Side-chain changes in an antibody Fv modelled against a putative quinol monooxygenase

The target was a putative quinol monooxygenase from Azovibrio restrictus: MMLLWVELQARPGAGDQLADLLAGLAQQAGSEPGVLFYAVHRQQADQNALVLYELYRDRAAWETHMALPAVQAVLQQFDALLMQPPRLVFCDPLAWSGPGPLPFSR

The starting Fv, numbered sequentially along its heavy and light chains, was: VH: EVQLQQSGAELVKPGASVKLSCKASGYDFKYHFMYWVKQRPGQGPEWIGEILPIFEQTKFNEKFKSKATLTVDKSSSTAYIQLSSLTSEDSAVYYCSSRQFDTEDGRVFAYWGQGTTLTVSS VL: DVVMTQTPKFLLVSAGDRVTITCKASQSVEDKLAWYQQKPGQSPKLLIYYASNRFTGVPDRFTGSGYGTDFTFTISAVQAEDLAVYFCQQYDDDTFTFGGGTKLEIK

Predicted starting complex, target first:
Amino acid sequence: MMLLWVELQARPGAGDQLADLLAGLAQQAGSEPGVLFYAVHRQQADQNALVLYELYRDRAAWETHMALPAVQAVLQQFDALLMQPPRLVFCDPLAWSGPGPLPFSR
Amino acid sequence: EVQLQQSGAELVKPGASVKLSCKASGYDFKYHFMYWVKQRPGQGPEWIGEILPIFEQTKFNEKFKSKATLTVDKSSSTAYIQLSSLTSEDSAVYYCSSRQFDTEDGRVFAYWGQGTTLTVSS
Amino acid sequence: DVVMTQTPKFLLVSAGDRVTITCKASQSVEDKLAWYQQKPGQSPKLLIYYASNRFTGVPDRFTGSGYGTDFTFTISAVQAEDLAVYFCQQYDDDTFTFGGGTKLEIK
């Protein structure tokens, strides 16, 4: 399993448009067998700051996600919507609790 | 049509650094991995590393992690490899290679530049 | 790292002959194996991916098979333009490793 943490900073006034765009990616991710969990968050302190929590089966599943035309169409809008390139953090899951998409919590 | 045009041959002295370029055309450079490969005469290729231009995220073969630096210029659709502290072991042909995410082929090297010959000689 | 062992290192054949090249992986790579052709003075060209799928424009005489650790590449009837070095490449993990290559020459 591989976690991807993504931080996105929308331009002033673009936060809601960015949020709607990323909600579409979350819906698309629901049809991808390699995507175990995909969530879009807005930071409480900054309505233009969004965070993605993306859990993949492995790195190859993330590369497959990046290859989808629907995903690439969203990425092409980032120059217009973001103040800067997204920040990506690749993580190995270590521990979790509660029910969820992870194999050990079922 | 995908094309990868690499910079010309280099002759450099041991201990120097060199920066090689790869200009991409025929696809959207920002959204596809660019790979770098080393090949010495009579040997199989070696993967050096990769960069995804939109995020400038890199990953290296551990063998090359302290030798190579990968960068891009997204505005010119150009990828670069910088090789430092050159020795005769660095004499090789260096290729850039890319793949399109919209193909079924996965993580293969579908498109290749023509290669750049690096000679490290005193 | 997955080590790819390729045999033979060299083949000298006549036009029309059947050629067989093998690659063995040090651990299973499933079907995530590719084959390349590199003609003298040229960059590599992709021929086969996922062990058996021909890339766009690749002639039917080039075939691949295998799964796990043992893979075979075949040219059913060699032509003069097939003079090249052939090598395999695994892509199952987050690295890429290549076979040492097979030089094919035609009498």
């Amino acid at each position: 399993m591989m976690l991807l943490w993504v931080e996105l900073q929308a331009r002033p006034g673009a936060g809601d448009q960015l949020a709607d765009l990323l909600a579409g990616l979350a819906q698309q991710a629901g049809s991808e067998p390699g995507v175990l969990f995909y969530a879009v968050h807005r930071q409480q302190a900054d309505q233009n700051a969004l965070v993605l929590y993306e859990l993949y089966r492995d790195r190859a599943a993330w590369e497959t996600h990046m290859a989808l035309p629907a995903v690439q169409a969203v990425l092409q809008q980032f120059d217009a919507l973001l103040m800067q390139p997204p920040r990506l953090v690749f993580c190995d899951p270590l521990a979790w609790s509660g029910p969820g998409p992870l194999p050990f919590s079922r | 049509e995908v094309q990868l045009q690499q910079s010309g041959a280099e002759l450099v002295k041991p201990g120097a650094s060199v920066k090689l370029s790869c200009k991409a055309s025929g696809y959207d450079f920002k959204y596809h991995f660019m790979y770098w490969v080393k090949q010495r005469p009579g040997q199989g290729p070696e993967w050096i590393g990769e960069i995804l231009p939109i995020f400038e995220q890199t990953k290296f073969n551990e063998k090359f992690k302290s030798k190579a630096t990968l960068t891009v210029d997204k505005s010119s659709s150009t990828a670069y490899i910088q090789l430092s502290s050159l020795t005769s072991e660095d004499s090789a042909v260096y290729y850039c290679s890319s793949r399109q995410f919209d193909t079924e082929d996965g993580r293969v090297f579908a498109y290749w530049g023509q290669g750049t010959t690096l000679t490290v000689s005193s | 790292d997955v080590v790819m062992t390729q045999t033979p290192k060299f083949l000298l054949v006549s036009a029309g002959d059947r050629v067989t090249i093998t690659c063995k992986a040090s651990q299973s790579v499933e079907d995530k194996l590719a084959w390349y052709q590199q003609k003298p003075g040229q960059s590599p060209k992709l021929l086969i991916y996922y062990a058996s799928n021909r890339f766009t424009g690749v002639p039917d005489r080039f075939t691949g098979s295998g799964y796990g650790t043992d893979f075979t590449f075949t040219i059913s009837a060699v032509q003069a333009e097939d003079l090249a070095v052939y090598f395999c490449q695994q892509y199952d993990d987050d690295t890429f490793t290549f076979g040492g290559g097979t030089k094919l020459e035609i009498k």

Nothing was measured here; all structures and outcomes were computed predictions.

Candidate 1. In the heavy F33K/F55D variant, the predicted hold on the target was weaker than that of the starting design. Charged side chains replaced aromatic rings in CDR-H1 and CDR-H2. Neither antibody could be placed reliably on the target, so no contacts explained the difference, and the starting design was retained.

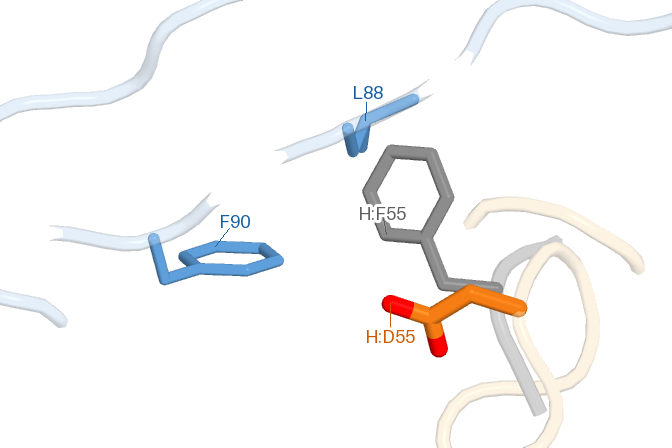
Heavy F55D near target L88 and F90, with the old binder laid onto the new pose; in close-ups the old side chain is gray, the new one orange and the target's residues blue. Throughout, dashed lines are the polar contacts of just the one model drawn; some don't hold up in repeat predictions, and the text doesn't count them.

Candidate 2. With heavy F33M in place, the binder was predicted to outperform the starting design. It now took up a defined position, in which this CDR-H1 methionine only grazed target R59. So slight a contact hardly explained the gain, although a flexible side chain may have let the surrounding loops settle better than the ring had. The change was kept.

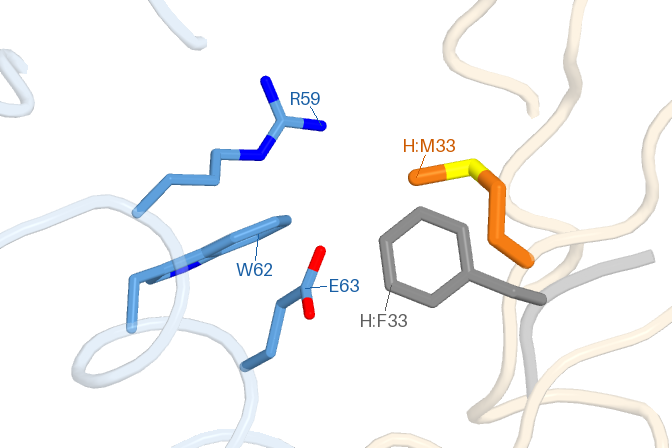
Heavy F33M with target R59, W62 and E63.

Candidate 3. As a variant of the best design so far, heavy Y31F/Q57Y/D102N was a far stronger binder in the prediction. In CDR-H1, heavy F31 still lay against target Q72 and L75, and packed against target Q76 where the tyrosine had made a hydrogen bond. In CDR-H2, heavy Y57 covered target F90 as well as L88, which the glutamine had already reached. In CDR-H3, heavy D102 had only brushed target A67, whereas the asparagine rested against target T64 and A67 and hydrogen-bonded to the threonine. A salt bridge from heavy E50 to target R59 was lost. Broader nonpolar contact plausibly outweighed that loss, but no single change could be credited. All three were carried forward.

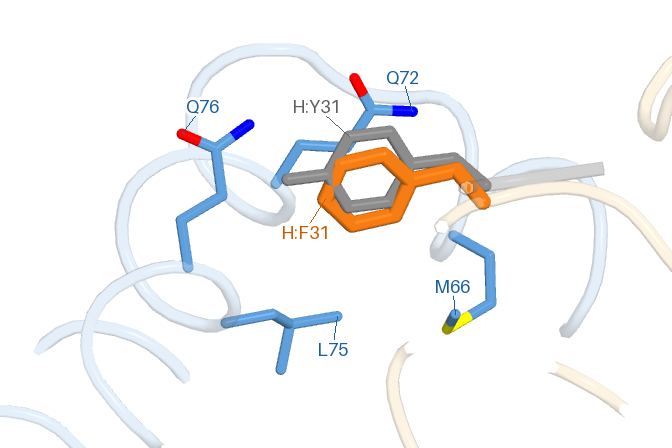
Heavy Y31F with target M66, Q72, L75 and Q76.

Candidate 4. The heavy H32L/I54V mutant was expected to bind more avidly than the best design so far. Heavy position 32, in CDR-H1, made no lasting target contact in either form, and heavy V54, in CDR-H2, met target L75 as the isoleucine had. The differences lay elsewhere: heavy D28 and K30 gained hydrogen bonds to target Q76, and the lysine formed a salt bridge with target D79, while heavy N102 lost its hydrogen bond to target T64 and its packing against A67. The benefit may therefore have come indirectly, from a reseating of CDR-H1. Both changes were kept.

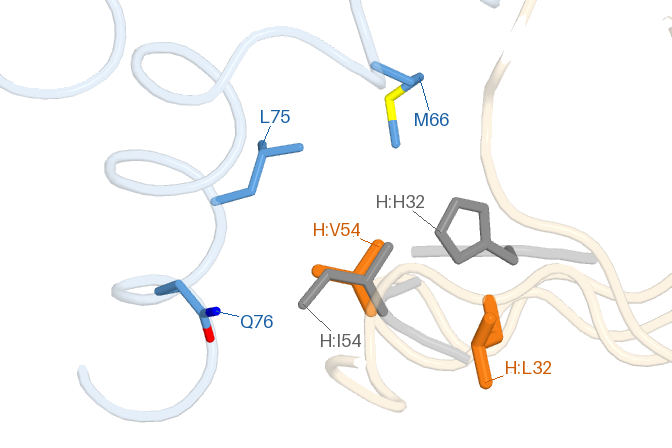
Heavy I54V and H32L with target M66, L75 and Q76.

Candidate 5. In the heavy L32K/V54I/Y57N variant, the modelled hold on the target was far weaker. The antibody sat in a different pose, with heavy K32 against target Q17, heavy I54 against target A70 and V74, and heavy N57 against target Q27. Removing the ring that had covered target L88 and F90 may have undermined the earlier arrangement, as may the new charge in CDR-H1. The changes were discarded.

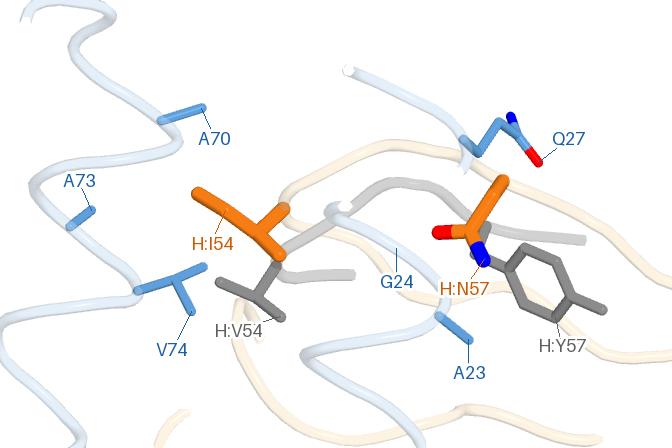
Heavy V54I and Y57N with target A23, G24, Q27, A70, A73 and V74, the old binder laid onto the new pose.

Candidate 6. With heavy D28R in place, the binder roughly matched the best design so far in the prediction. The aspartate had hydrogen-bonded to target Q76, whereas the arginine only skimmed target Q72 and Q76. Heavy K30 also lost its bond to target Q76, but heavy Y27 gained one to target Q72, and heavy F31 reached target M66. CDR-H1 seemed to have traded one set of contacts for another of similar worth. The change was not adopted.

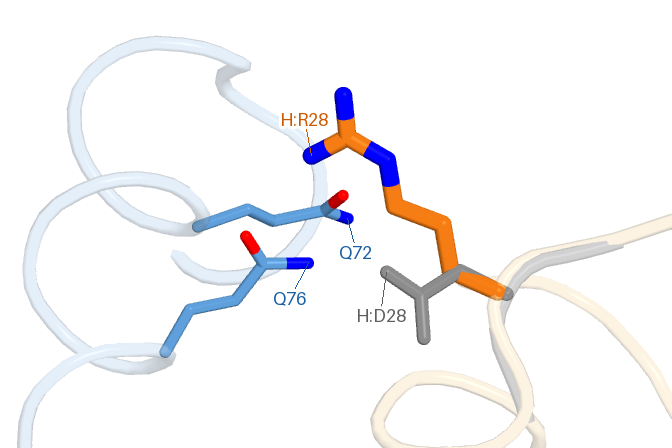
Heavy D28R with target Q72 and Q76.

Candidate 7. As a variant of the best design so far, heavy F55V was computed to be a weaker binder. The CDR-H2 phenylalanine had spanned a hydrophobic patch formed by target M66, L75 and F78 in helices, P86 in a loop and L88 in a strand. Valine still touched target F78, P86 and L88 but fell short of M66 and L75. Because this change came alone, it suggested that the patch needed reach as well as nonpolar character. The phenylalanine stayed.

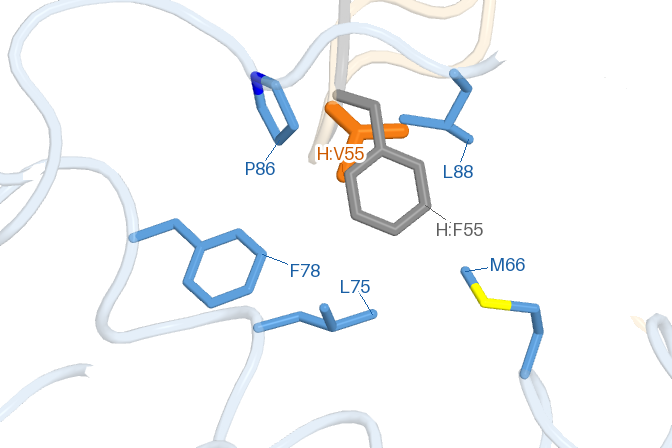
Heavy F55V with target M66, L75, F78, P86 and L88.

Candidate 8. The heavy V54I/R99G/D105Y mutant was expected to bind far less avidly than the best design so far. Heavy I54 still met target L75, and heavy position 105 had no steady contact before or after. Glycine in CDR-H3 removed the salt bridge from heavy R99 to target E63, along with that arginine's close approach to the like-charged target R59. The polar links from heavy D28 and K30 to target Q76 and D79 also disappeared. These losses, perhaps with a looser loop, probably exceeded any relief from repulsion. None of the changes was kept.

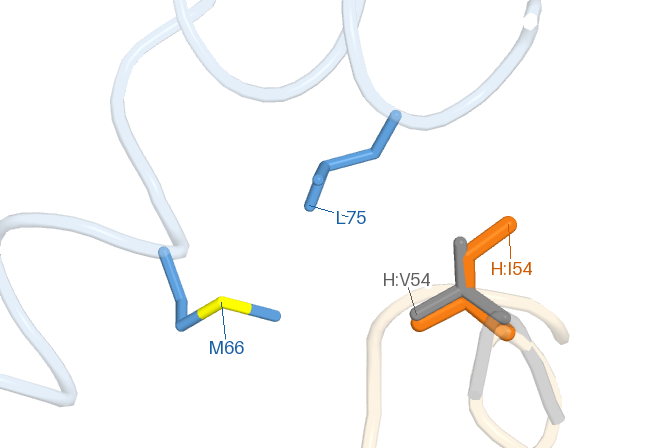
Heavy V54I with target M66 and L75.

Candidate 9. In the heavy F31R/Y57F/F101P variant, the predicted hold was far weaker, and no dependable pose emerged. Heavy F31 had lain against target Q72, L75 and Q76, and heavy F101, in CDR-H3, against target W62, E63, M66 and A67. Exchanging these rings for a charged side chain and a backbone-constraining proline seemed a likelier cause than removing the hydroxyl of heavy Y57. The candidate was set aside.

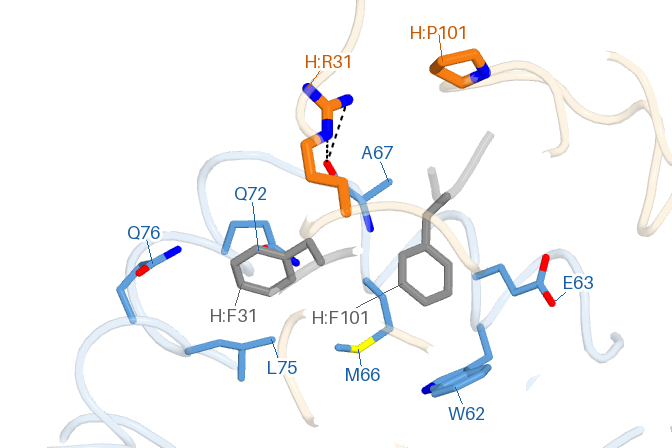
Heavy F31R and F101P with target W62, E63, M66, A67, Q72, L75 and Q76.

Candidate 10. With heavy Y57F/T103L in place, the binder was modelled as about equal to the best design so far. Heavy F57 covered target L88 and F90 as the tyrosine had, suggesting that the ring mattered more than its hydroxyl. In CDR-H3, heavy L103 kept the threonine's contact with target T64 but not that with A60. Neither change was carried forward.

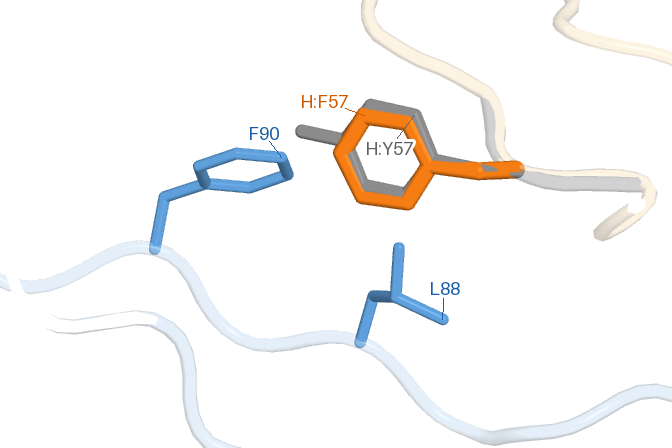
Heavy Y57F with target L88 and F90.

Candidate 11. As a variant of the best design so far, heavy M33E/R107W was a far weaker predicted binder. Heavy M33 had grazed target R59, whereas the glutamate brought a negative charge close to target E63. In CDR-H3, heavy R107 had lain against target R59 despite their like charges; the tryptophan instead packed against target E63 and hydrogen-bonded to it. Heavy T103 lost its contact with target T64. Repulsion between the carboxylates was a plausible cause, though it could not be separated from the tryptophan's effect. Both changes were dropped.

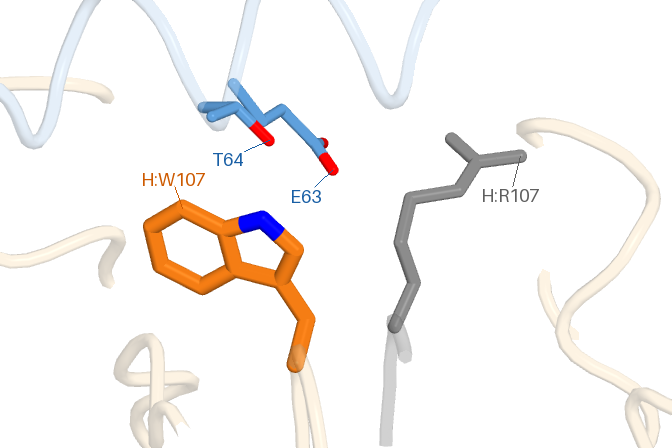
Heavy R107W with target E63 and T64, the old binder laid onto the new pose.

Candidate 12. The heavy F31S/L52S mutant was expected to bind much less avidly than the best design so far. Heavy S31 offered a hydrogen bond to target Q72 in place of the ring's packing across Q72, L75 and Q76. In CDR-H2, heavy S52 lost the leucine's contact with target W62. Heavy F55 also parted from target F78, and heavy Y57 from target L88. Small polar residues apparently could neither cover this surface nor support their neighbours, and the changes were rejected.

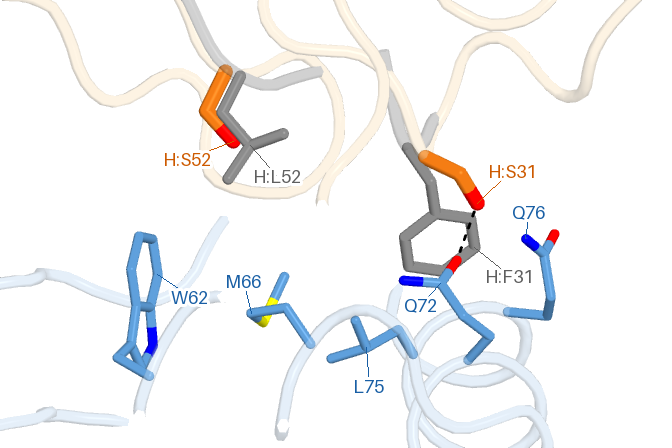
Heavy F31S and L52S with target W62, M66, Q72, L75 and Q76.

Candidate 13. In the heavy V54T/T103N variant, the computed hold on the target was weaker. Heavy T54 still touched target L75 but brought a hydroxyl to a nonpolar contact. Heavy N103 hydrogen-bonded to target T64 instead of packing against A60 and T64, and heavy F55 lost target F78. The new hydrogen bond seemingly did not repay the lost packing, and neither change was kept.

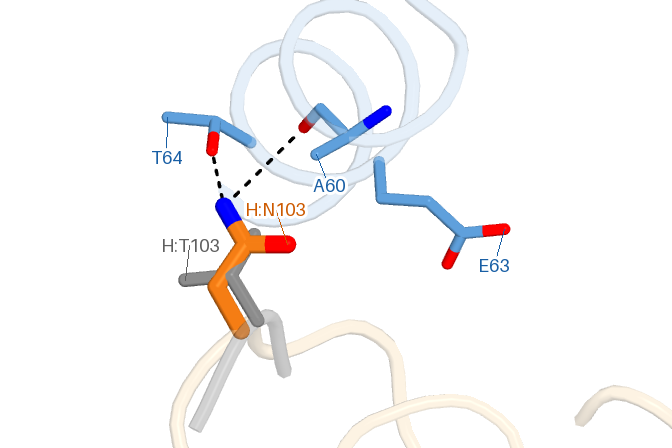
Heavy T103N with target A60, E63 and T64.

Candidate 14. With heavy V54W/F101N in place, the binder was predicted to fall far short of the best design so far. It could no longer be positioned with any certainty, leaving only the old contacts to interpret. Tryptophan may have been too bulky beside target L75, and asparagine was probably a poor substitute for the ring against target W62, E63, M66 and A67. Both changes were discarded.

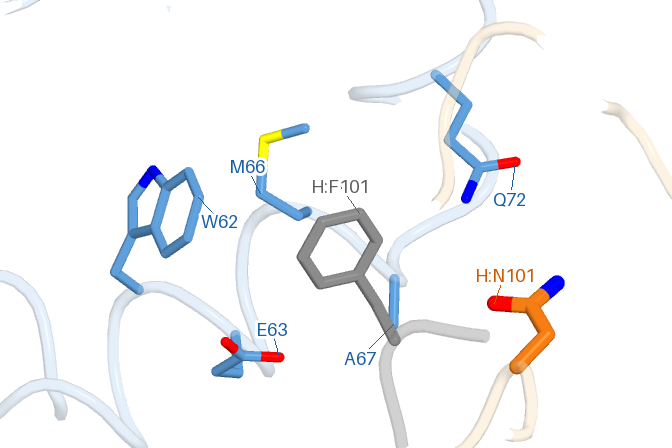
Heavy F101N with target W62, E63, M66, A67 and Q72, the variant laid onto the earlier design's pose.

Candidate 15. As a variant of the best design so far, heavy K30G/L52V/F101L was modelled as a far weaker binder, again without a reliable pose. The changes removed the lysine that had engaged target Q76 and D79, shortened the side chain against target W62, and replaced the CDR-H3 ring with a smaller aliphatic group. Staying nonpolar at heavy positions 52 and 101 was not enough in this combination, although each change's share remained unknown. None was retained.

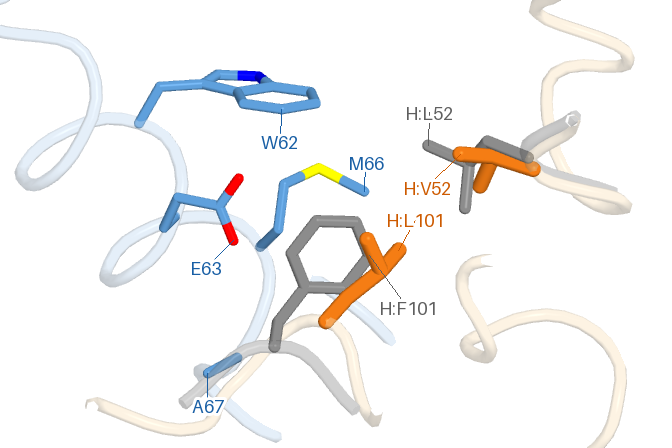
Heavy F101L and L52V with target W62, E63, M66 and A67, the variant laid onto the earlier design's pose.

The best design overall was candidate 4, carrying heavy Y31F/H32L/F33M/I54V/Q57Y/D102N and an unchanged light chain. It was predicted to bind far better than the starting design, through a confidently modelled interface.

Its sequence was: VH: EVQLQQSGAELVKPGASVKLSCKASGYDFKFLMMYWVKQRPGQGPEWIGEILPVFEYTKFNEKFKSKATLTVDKSSSTAYIQLSSLTSEDSAVYYCSSRQFNTEDGRVFAYWGQGTTLTVSS VL: DVVMTQTPKFLLVSAGDRVTITCKASQSVEDKLAWYQQKPGQSPKLLIYYASNRFTGVPDRFTGSGYGTDFTFTISAVQAEDLAVYFCQQYDDDTFTFGGGTKLEIK

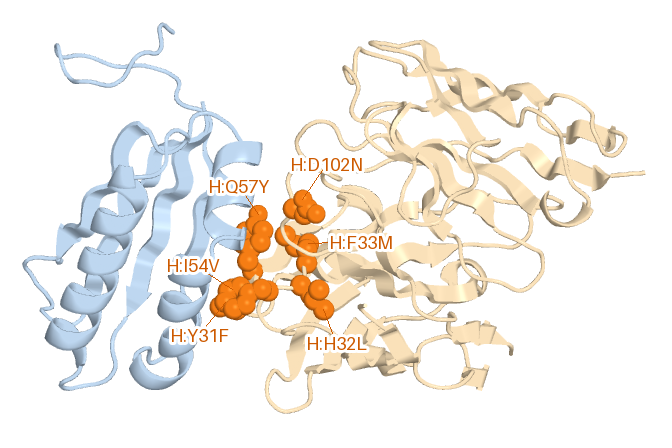
The whole final complex, with the target pale blue, the binder pale orange and the side chains that differ from the start as orange spheres.

Against this target, the predictions favored an aromatic core supplied by the heavy chain. Heavy F55 spanned the hydrophobic patch between target M66 and L88, heavy F101 lay against target W62, E63, M66 and A67, and heavy F31 against target Q72, L75 and Q76. Either tyrosine or phenylalanine at heavy position 57 covered target L88 and F90. Of these rings, only heavy F55 was tested alone. Nonpolar heavy L52 and V54 filled in against target W62 and L75, and methionine was preferred to phenylalanine at heavy position 33 despite little direct contact.

Around that core, the favored design paired heavy K30 and framework K74 with target D79, and heavy R99 with target E63. Heavy position 28 tolerated a charge reversal, and heavy position 103 accepted leucine alongside Y57F. The predictions disfavored candidates that replaced the core rings with smaller or charged residues, made their nonpolar neighbours polar, removed the salt-bridging side chains or brought an acid close to target E63.